Target, RNA polymerase sigma-70 region 2 domain-containing protein from Prolixibacteraceae: MTEQEFKNSVLPFSRKLYPMLKRILREEEETRDALQDLIVKLWNKRHELKKCQNQKAYIFTVARNYCFDLLKKKRTARFSENGELLFFNGRSR
Starting binder, a nanobody: EVQLVESGGGLVQAGESLRLSCAASGSISGYLFVGWYRQPPGKQREGVAAILIGGRLLYAESVKGRFAISKANAKNTVYLQMNSLRPEDTAVYYCKVQDGETGYWGQGTQVTVSS

This is the structural model for those sequences.
Amino acid sequence: MTEQEFKNSVLPFSRKLYPMLKRILREEEETRDALQDLIVKLWNKRHELKKCQNQKAYIFTVARNYCFDLLKKKRTARFSENGELLFFNGRSR
Amino acid sequence: EVQLVESGGGLVQAGESLRLSCAASGSISGYLFVGWYRQPPGKQREGVAAILIGGRLLYAESVKGRFAISKANAKNTVYLQMNSLRPEDTAVYYCKVQDGETGYWGQGTQVTVSS
């Protein structure tokens, strides 16, 4: 996949993933950073993307796995007052 | 997309134990977390225990040391072992599986702890 192909077909769709990333990561700045890193990851996978029958499903899988990898690296987690599960880089205190 | 069915609830006396099971219609591996929630009478649903992506366990403070969450991936089943039950543990218990932004819930099983 050429740079032009990526910019025209893959990149616009990747940016539509922001709401999904935000629901998983929750923090605005972290979500924006993750989207930038995701775009780089998708560029590095552009040859696999070109071969995919369903590029949308592939991009969702890459995005989801990337968010899960980020959350695995978080040091702490807890239930919020509303029962949502929250992840943190630092110690809870 | 995944269906969850809880079982094992019932009426028990304070100090007794109960084991809940949550059978899933498909794989329970690879999710952000699988876990248990409960809704006490007249209160909001609250988190009880979870198995996080990567395998770490999380418990609410009120249940630490008394409850144990586990899973059997080969059986697509999540368990909650509840020991030293108290009347305040009385609630409808729900299984949850979180796949990124999407959560799947079971129908719930009633646990009632009498004094």
């Amino acid at each position: 996949m050429t740079e032009q192909e990526f910019k025209n077909s893959v990149l616009p769709f990747s940016r539509k993933l922001y709401p999904m990333l935000k629901r998983i990561l929750r923090e605005e700045e972290e979500t924006r950073d993750a989207l930038q890193d995701l775009i780089v990851k998708l560029w590095n996978k552009r040859h696999e993307l070109k071969k995919c029958q369903n590029q949308k499903a592939y991009i969702f899988t890459v995005a989801r796995n990337y968010c899960f990898d980020l959350l695995k690296k978080k040091r702490t987690a807890r239930f919020s007052e509303n029962g949502e599960l929250l992840f943190f880089n630092g110690r809870s205190r | 997309e995944v269906q969850l069915v809880e079982s094992g609830g019932g009426l028990v006396q304070a100090g007794e134990s109960l084991r809940l099971s949550c059978a899933a219609s498909g794989s329970i591996s690879g999710y952000l977390f699988v876990g248990w929630y409960r809704q006490p009478p007249g209160k909001q649903r609250e988190g009880v225990a979870a198995i996080l992506i990567g395998g770490r366990l999380l418990y609410a403070e009120s249940v630490k040391g008394r409850f144990a969450i586990s899973k059997a991936n080969a059986k697509n089943t999540v368990y909650l072992q509840m020991n030293s039950l108290r009347p305040e543990d009385t609630a409808v218990y729900y299984c949850k599986v979180q796949d990124g932004e999407t959560g799947y819930w079971g129908q719930g099983t009633q646990v009632t702890v009498s004094s």

Sigma-70 region 2 helps RNA polymerase recognize promoter DNA. Every structure and every outcome below comes from computer prediction; no binding has been measured in the laboratory. Residues are numbered sequentially along each chain as shown.

The site on the target has two halves. One is helical, with greasy residues (P19, M20, F60, C67, F68, L71) set among basic ones (K16, R23, R64, K72). The other is a strand region running from R75 to F87, where F79, L85 and F87 offer more hydrophobic surface.

The starting nanobody meets both halves. In CDR1, the backbone of G30 hydrogen-bonds to target R64, L32 sits against F68, L71 and F87, and F33 against L85. In CDR2, L52 and L58 cover the strands, I53 reaches F68 and K72, and the R56 side chain hydrogen-bonds to the backbone of K74 and R75. In CDR3, D99 forms a salt bridge with R64, and E101 lies against M20 and R23. This is the first working design.

## Round 1: L58V

L58, at the end of CDR2, rests against target residues A77, R78, F79 and L85. The mutation trims it to a smaller hydrophobic residue.

V58 outperforms L58 in silico and is carried forward. It keeps all four contacts, so the local picture doesn't explain the gain. The whole pose shifts, however: binder L32 leaves F68, L71 and F87 for M20 and C67, and F33 adds F87. The smaller side chain may simply permit a better overall fit.

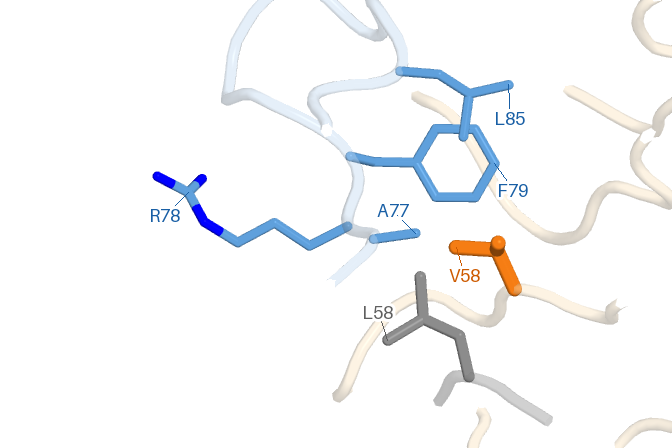
Close-up of L58V with target residues A77, R78, F79 and L85, showing the old side chain in gray, the new one in orange and the target's residues in blue. These views use one predicted model apiece and draw its polar contacts as dashes; the discussion ignores those that don't recur across predictions.

## Round 2: L32R and G100Q

Two mutations come together. L32, in CDR1, now sits against target M20 and C67. G100, in CDR3, only grazes P19, M20 and R23.

The pair is predicted to bind far more weakly, and the working design stands. The model finds no pose it can trust, so there are no new contacts to read. A likely contributor is the charge that R32 would bring to a greasy spot with basic R23 nearby, but G100Q can't be cleared of blame.

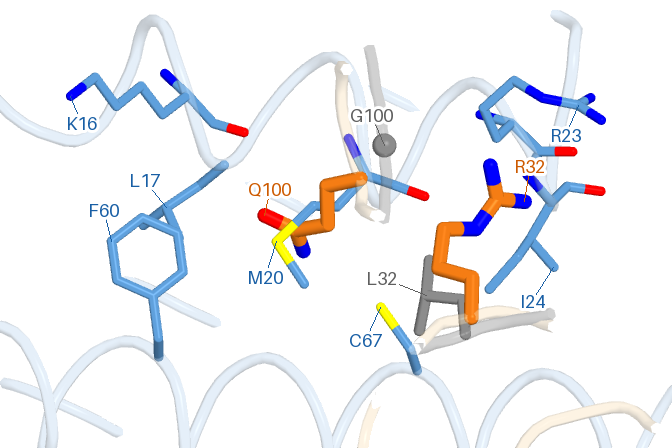
Close-up of L32R and G100Q, with the variant laid onto the earlier design's pose and target residues K16, L17, M20, R23, I24, F60 and C67 drawn.

## Round 3: G100Y

Here G100 changes alone, from no side chain to a large aromatic one. In the working design it makes only glancing contact with target P19, M20 and R23.

Predicted affinity stays about the same, so the mutation is not kept. Y100 does find partners in M20, I24, R64 and C67, but L32 gives up M20 and C67 and moves to R23, while F33 loses F87. The new contacts probably come at the expense of old ones.

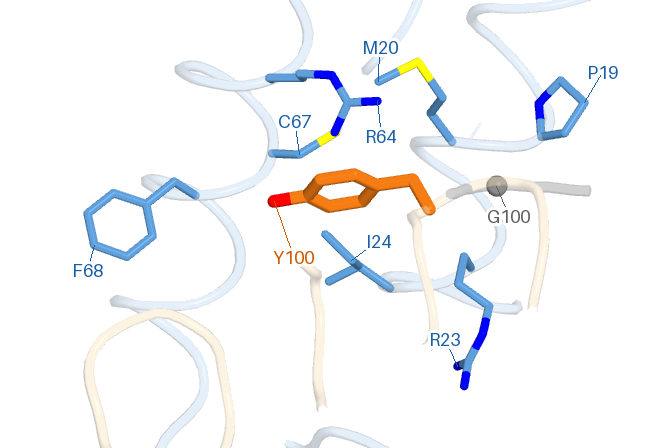
Close-up of G100Y with target residues P19, M20, R23, I24, R64, C67 and F68.

## Round 4: E101D

E101, in CDR3, lies against target P19 in the working design. Aspartate keeps the negative charge on a side chain one carbon shorter.

This is computed to be strongly unfavorable, and E101 stays. D101 still touches P19, while L32 swaps M20 and C67 for R23 and I24, and F33 loses F87. Charge alone evidently isn't enough; the shorter reach may matter, though the contacts don't account for so large a drop.

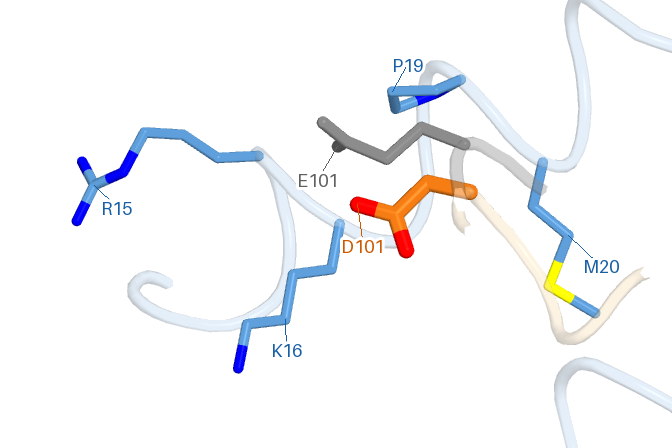
Close-up of E101D with target residues R15, K16, P19 and M20.

## Round 5: G54L

G54, in the CDR2 loop, barely reaches target F68. Leucine adds a bulky hydrophobic side chain facing the helical half of the site.

The variant underperforms in silico by a wide margin, and G54 remains. No dependable pose emerges, so the cause has to be guessed: leucine may be too large for the space here, even with greasy neighbors.

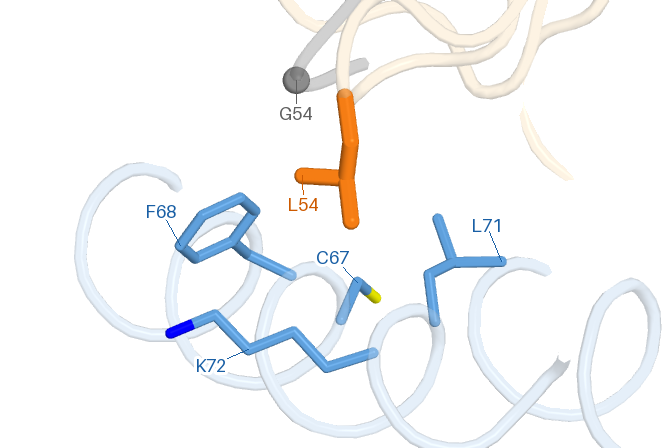
Close-up of G54L with target residues C67, F68, L71 and K72.

## Round 6: L32D

L32 is again the residue in question, still sitting against target M20 and C67. This time it becomes a short acid, with no second mutation.

Predicted affinity decreases sharply, and the working design is unchanged. Once more the model settles on no reliable pose. Basic residues lie nearby, yet the acid fails, which suggests that burying a charge against M20 and C67 costs more than those neighbors repay.

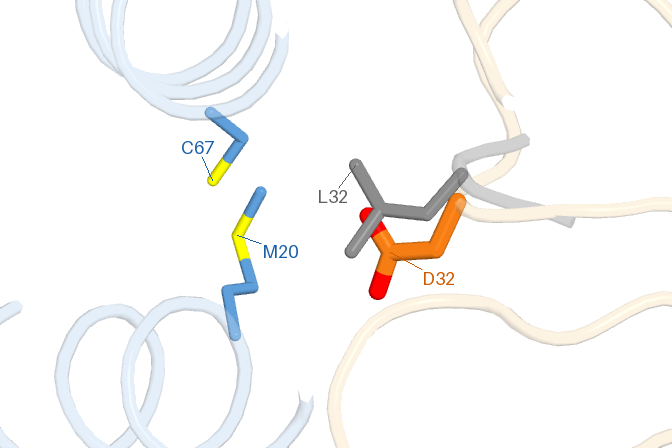
Close-up of L32D, with the variant laid onto the earlier design's pose and target residues M20 and C67 drawn.

## Round 7: A50M and E101M

A50, in CDR2, touches target F79 and L85; E101 touches P19. Both become methionine, which is long, flexible and uncharged.

The double mutant is predicted to bind more weakly and is set aside. M50 keeps F79 and L85, and M101 reaches K16, M20 and F60. Elsewhere, though, Y37 loses its packing against F79, and D99 loses its salt bridge with R64. That lost charge pairing is a plausible cost, but the two mutations can't be separated.

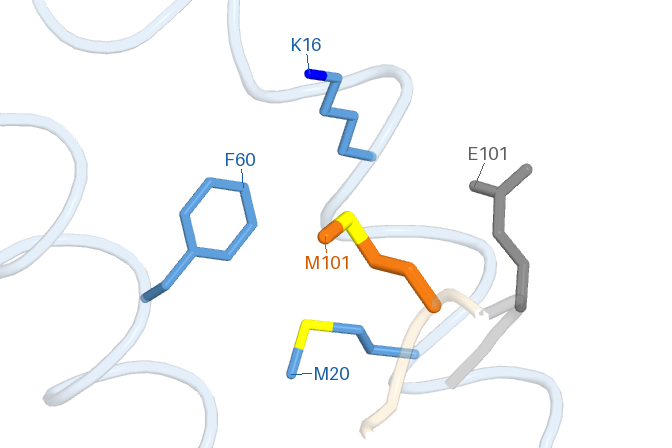
Close-up of E101M, with the old binder laid onto the new pose and target residues K16, M20 and F60 drawn.

## Round 8: Y59V

Y59, at the edge of CDR2, just brushes target F79. Valine removes both the aromatic ring and the hydroxyl.

The change is computed to be unfavorable, so Y59 stays. V59 has no lasting contact with the target, and A50 loses L85. The smaller side chain probably can't reach F79.

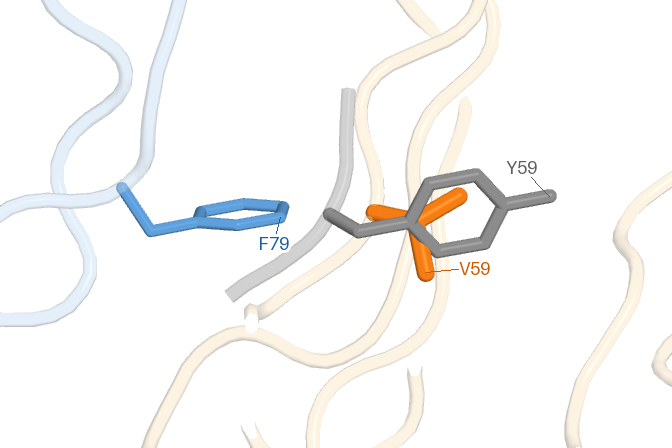
Close-up of Y59V with target residue F79.

## Round 9: R56E and G100S

The R56 side chain hydrogen-bonds to the backbone of target L71 and K74. G100 still only skims P19, M20 and R23. The first mutation reverses a charge; the second adds a small polar side chain.

Together they are predicted to bind far more weakly, and neither is kept. E56 merely comes near K74, R75 and T76, without the hydrogen bonds, while S100 contacts M20 and R64. Losing the arginine's bonds is the likelier reason, though the pairing leaves some doubt.

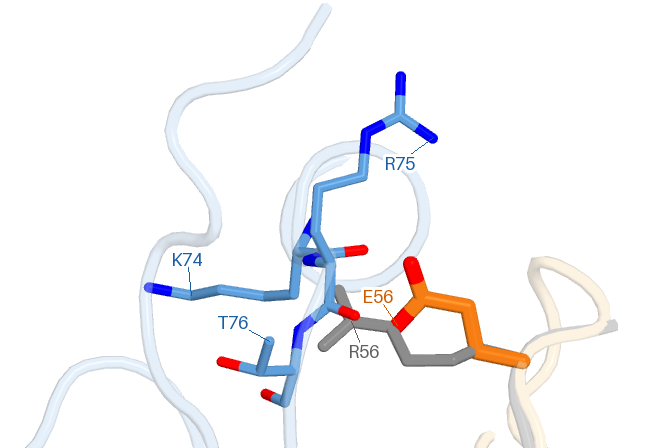
Close-up of R56E, with the old binder laid onto the new pose and target residues K74, R75 and T76 drawn.

## Round 10: G54T

Back at position 54, where glycine barely meets target F68, the replacement is now threonine: small, with both a methyl and a hydroxyl.

In silico, T54 outperforms G54 and joins the working design. It rests against F68 and L71, and neighboring R56 adds contact with T76. Threonine seems large enough to use this surface while staying more compact than leucine.

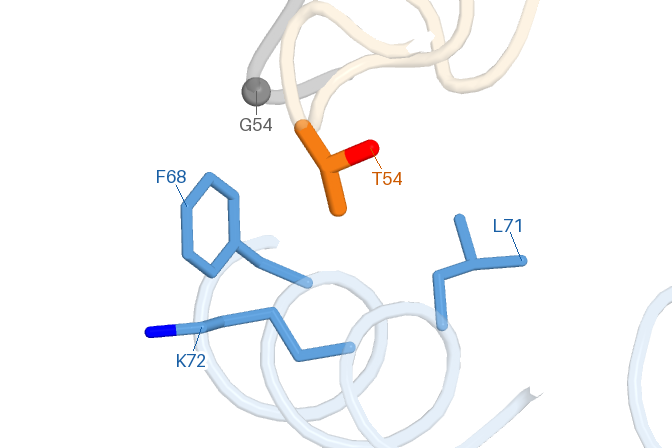
Close-up of G54T with target residues F68, L71 and K72.

## Round 11: F33D and G100Y

F33, in CDR1, sits against target R23, L85 and F87. G100 has only its faint contacts with P19, M20 and R23. One mutation swaps an aromatic for an acid; the other brings back tyrosine at 100.

Predicted affinity increases, and both mutations are carried forward. D33 forms a salt bridge with R23 and keeps L85, while Y100 settles against M20 and F60. Opposite charges meeting at R23 could well help, especially as binder K96, a like charge, now lies close to it. Y100 made little difference alone in an earlier background, but this test doesn't divide the credit.

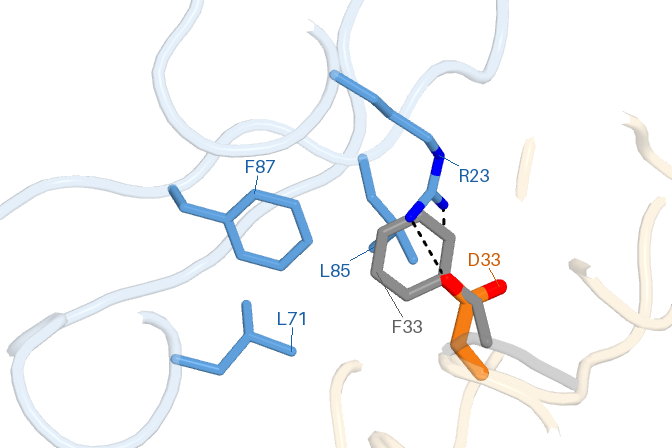
Close-up of F33D with target residues R23, L71, L85 and F87.

## Round 12: Y59F

Y59 still only brushes target F79. Phenylalanine keeps the ring and drops the hydroxyl.

The model sees essentially no difference, and the working design keeps its tyrosine. F59 makes the same light contact with F79. The hydroxyl appears dispensable, which fits the idea that the ring is the useful part.

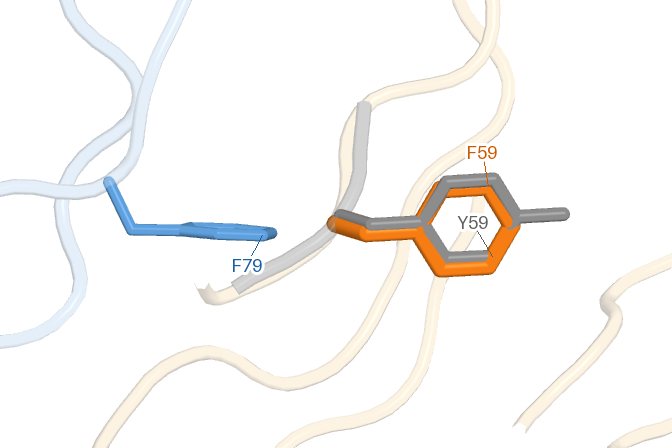
Close-up of Y59F with target residue F79.

## Round 13: T54D

T54 now touches target F68, L71 and K72. Aspartate is similar in size but charged.

It is predicted to bind far more weakly, so T54 stays. D54 holds on to F68 but loses L71 and K72, and E101 loses P19. An acid is probably a poor neighbor for F68 and L71, and nearby K72 doesn't make up for it.

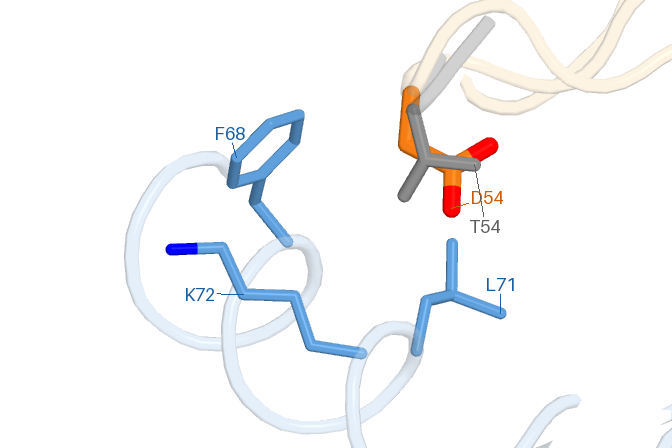
Close-up of T54D with target residues F68, L71 and K72.

## Round 14: D33V

D33 holds its salt bridge with target R23 and also touches L85. Valine keeps a modest size but removes the charge.

The result is a large predicted loss, and D33 is retained. V33 still meets L85, but the bond to R23 is gone. E101 picks up a salt bridge with K16, apparently without compensating. The likeliest reason is that R23 needs its acidic partner.

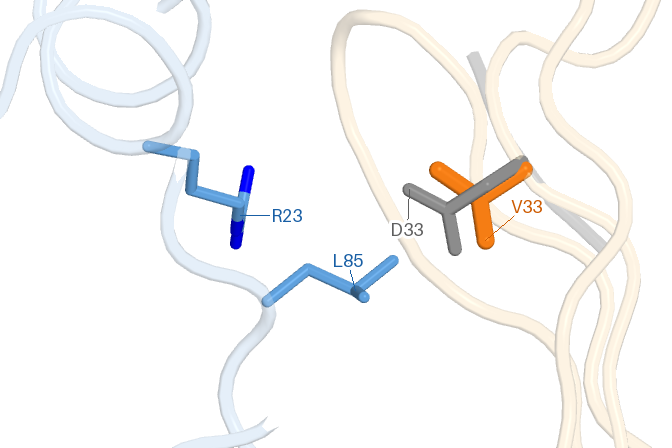
Close-up of D33V with target residues R23 and L85.

## Round 15: G30D and Y100F

The backbone of G30 hydrogen-bonds to target R64, and Y100 sits against M20 and F60. The first mutation adds an acid; the second removes a hydroxyl.

The pair comes out about level in predicted affinity, so the working design doesn't change. D30 keeps the backbone bond and also leans on R64; F100 keeps M20 and F60 and adds R64. Tyrosine's hydroxyl may be unimportant here, although two small opposing effects would look the same.

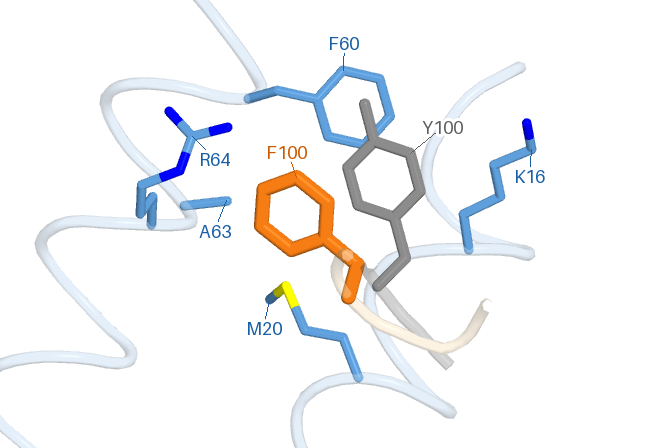
Close-up of Y100F with target residues K16, M20, F60, A63 and R64.

## Round 16: Y59N and E101L

Y59 grazes target F79, and E101 lies against P19. One mutation replaces an aromatic with a small polar residue, the other an acid with a greasy one.

This pair underperforms the working design in silico and is not adopted. N59 still grazes F79, while L101 trades P19 for K16. Losing an acid near basic K16 may hurt, but N59 could be equally responsible.

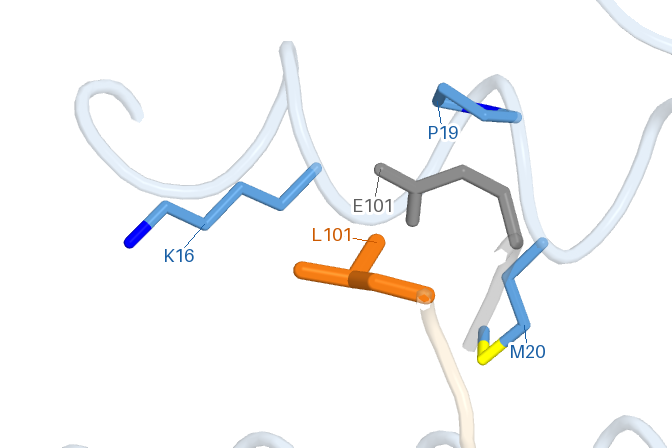
Close-up of E101L with target residues K16, P19 and M20.

## The final design

The best design overall is the one from round 11, carrying L58V, G54T, F33D and G100Y. It is predicted to bind far more tightly than the starting nanobody, through a confidently modelled interface.

Final binder: EVQLVESGGGLVQAGESLRLSCAASGSISGYLDVGWYRQPPGKQREGVAAILITGRLVYAESVKGRFAISKANAKNTVYLQMNSLRPEDTAVYYCKVQDYETGYWGQGTQVTVSS

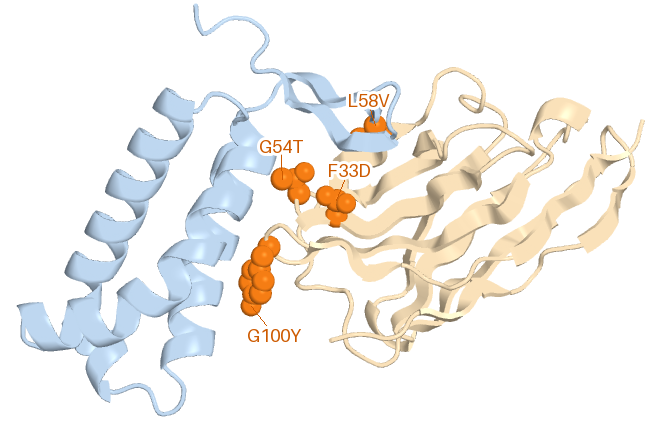
The whole final complex, with the target in pale blue, the binder in pale orange and the side chains that differ from the start as orange spheres.

## What this target wants from a binder

The predictions favor a binder that matches greasy surface with compact or aromatic side chains and places charge only where a partner waits.

On the strands, position 58 favors valine over leucine against A77, R78, F79 and L85. Position 59 favors an aromatic ring near F79, with or without a hydroxyl. R56 is best kept for its hydrogen bonds to the target's backbone, though its only test included a second mutation.

Against F68 and L71, position 54 favors small threonine; glycine does less, and both bulky leucine and acidic aspartate fare badly. At R23, position 33 favors an acid, and removing it is costly. Position 100 can carry an aromatic against M20 and F60, but its own contribution is unproven.

E101 deserves to stay: even aspartate is a poor substitute, and the methionine and leucine versions, each tested with a partner mutation, also lose ground. At position 32, avoid charge. Aspartate fails alone and arginine fails in a pair, both in the earlier pose where leucine sits against M20 and C67.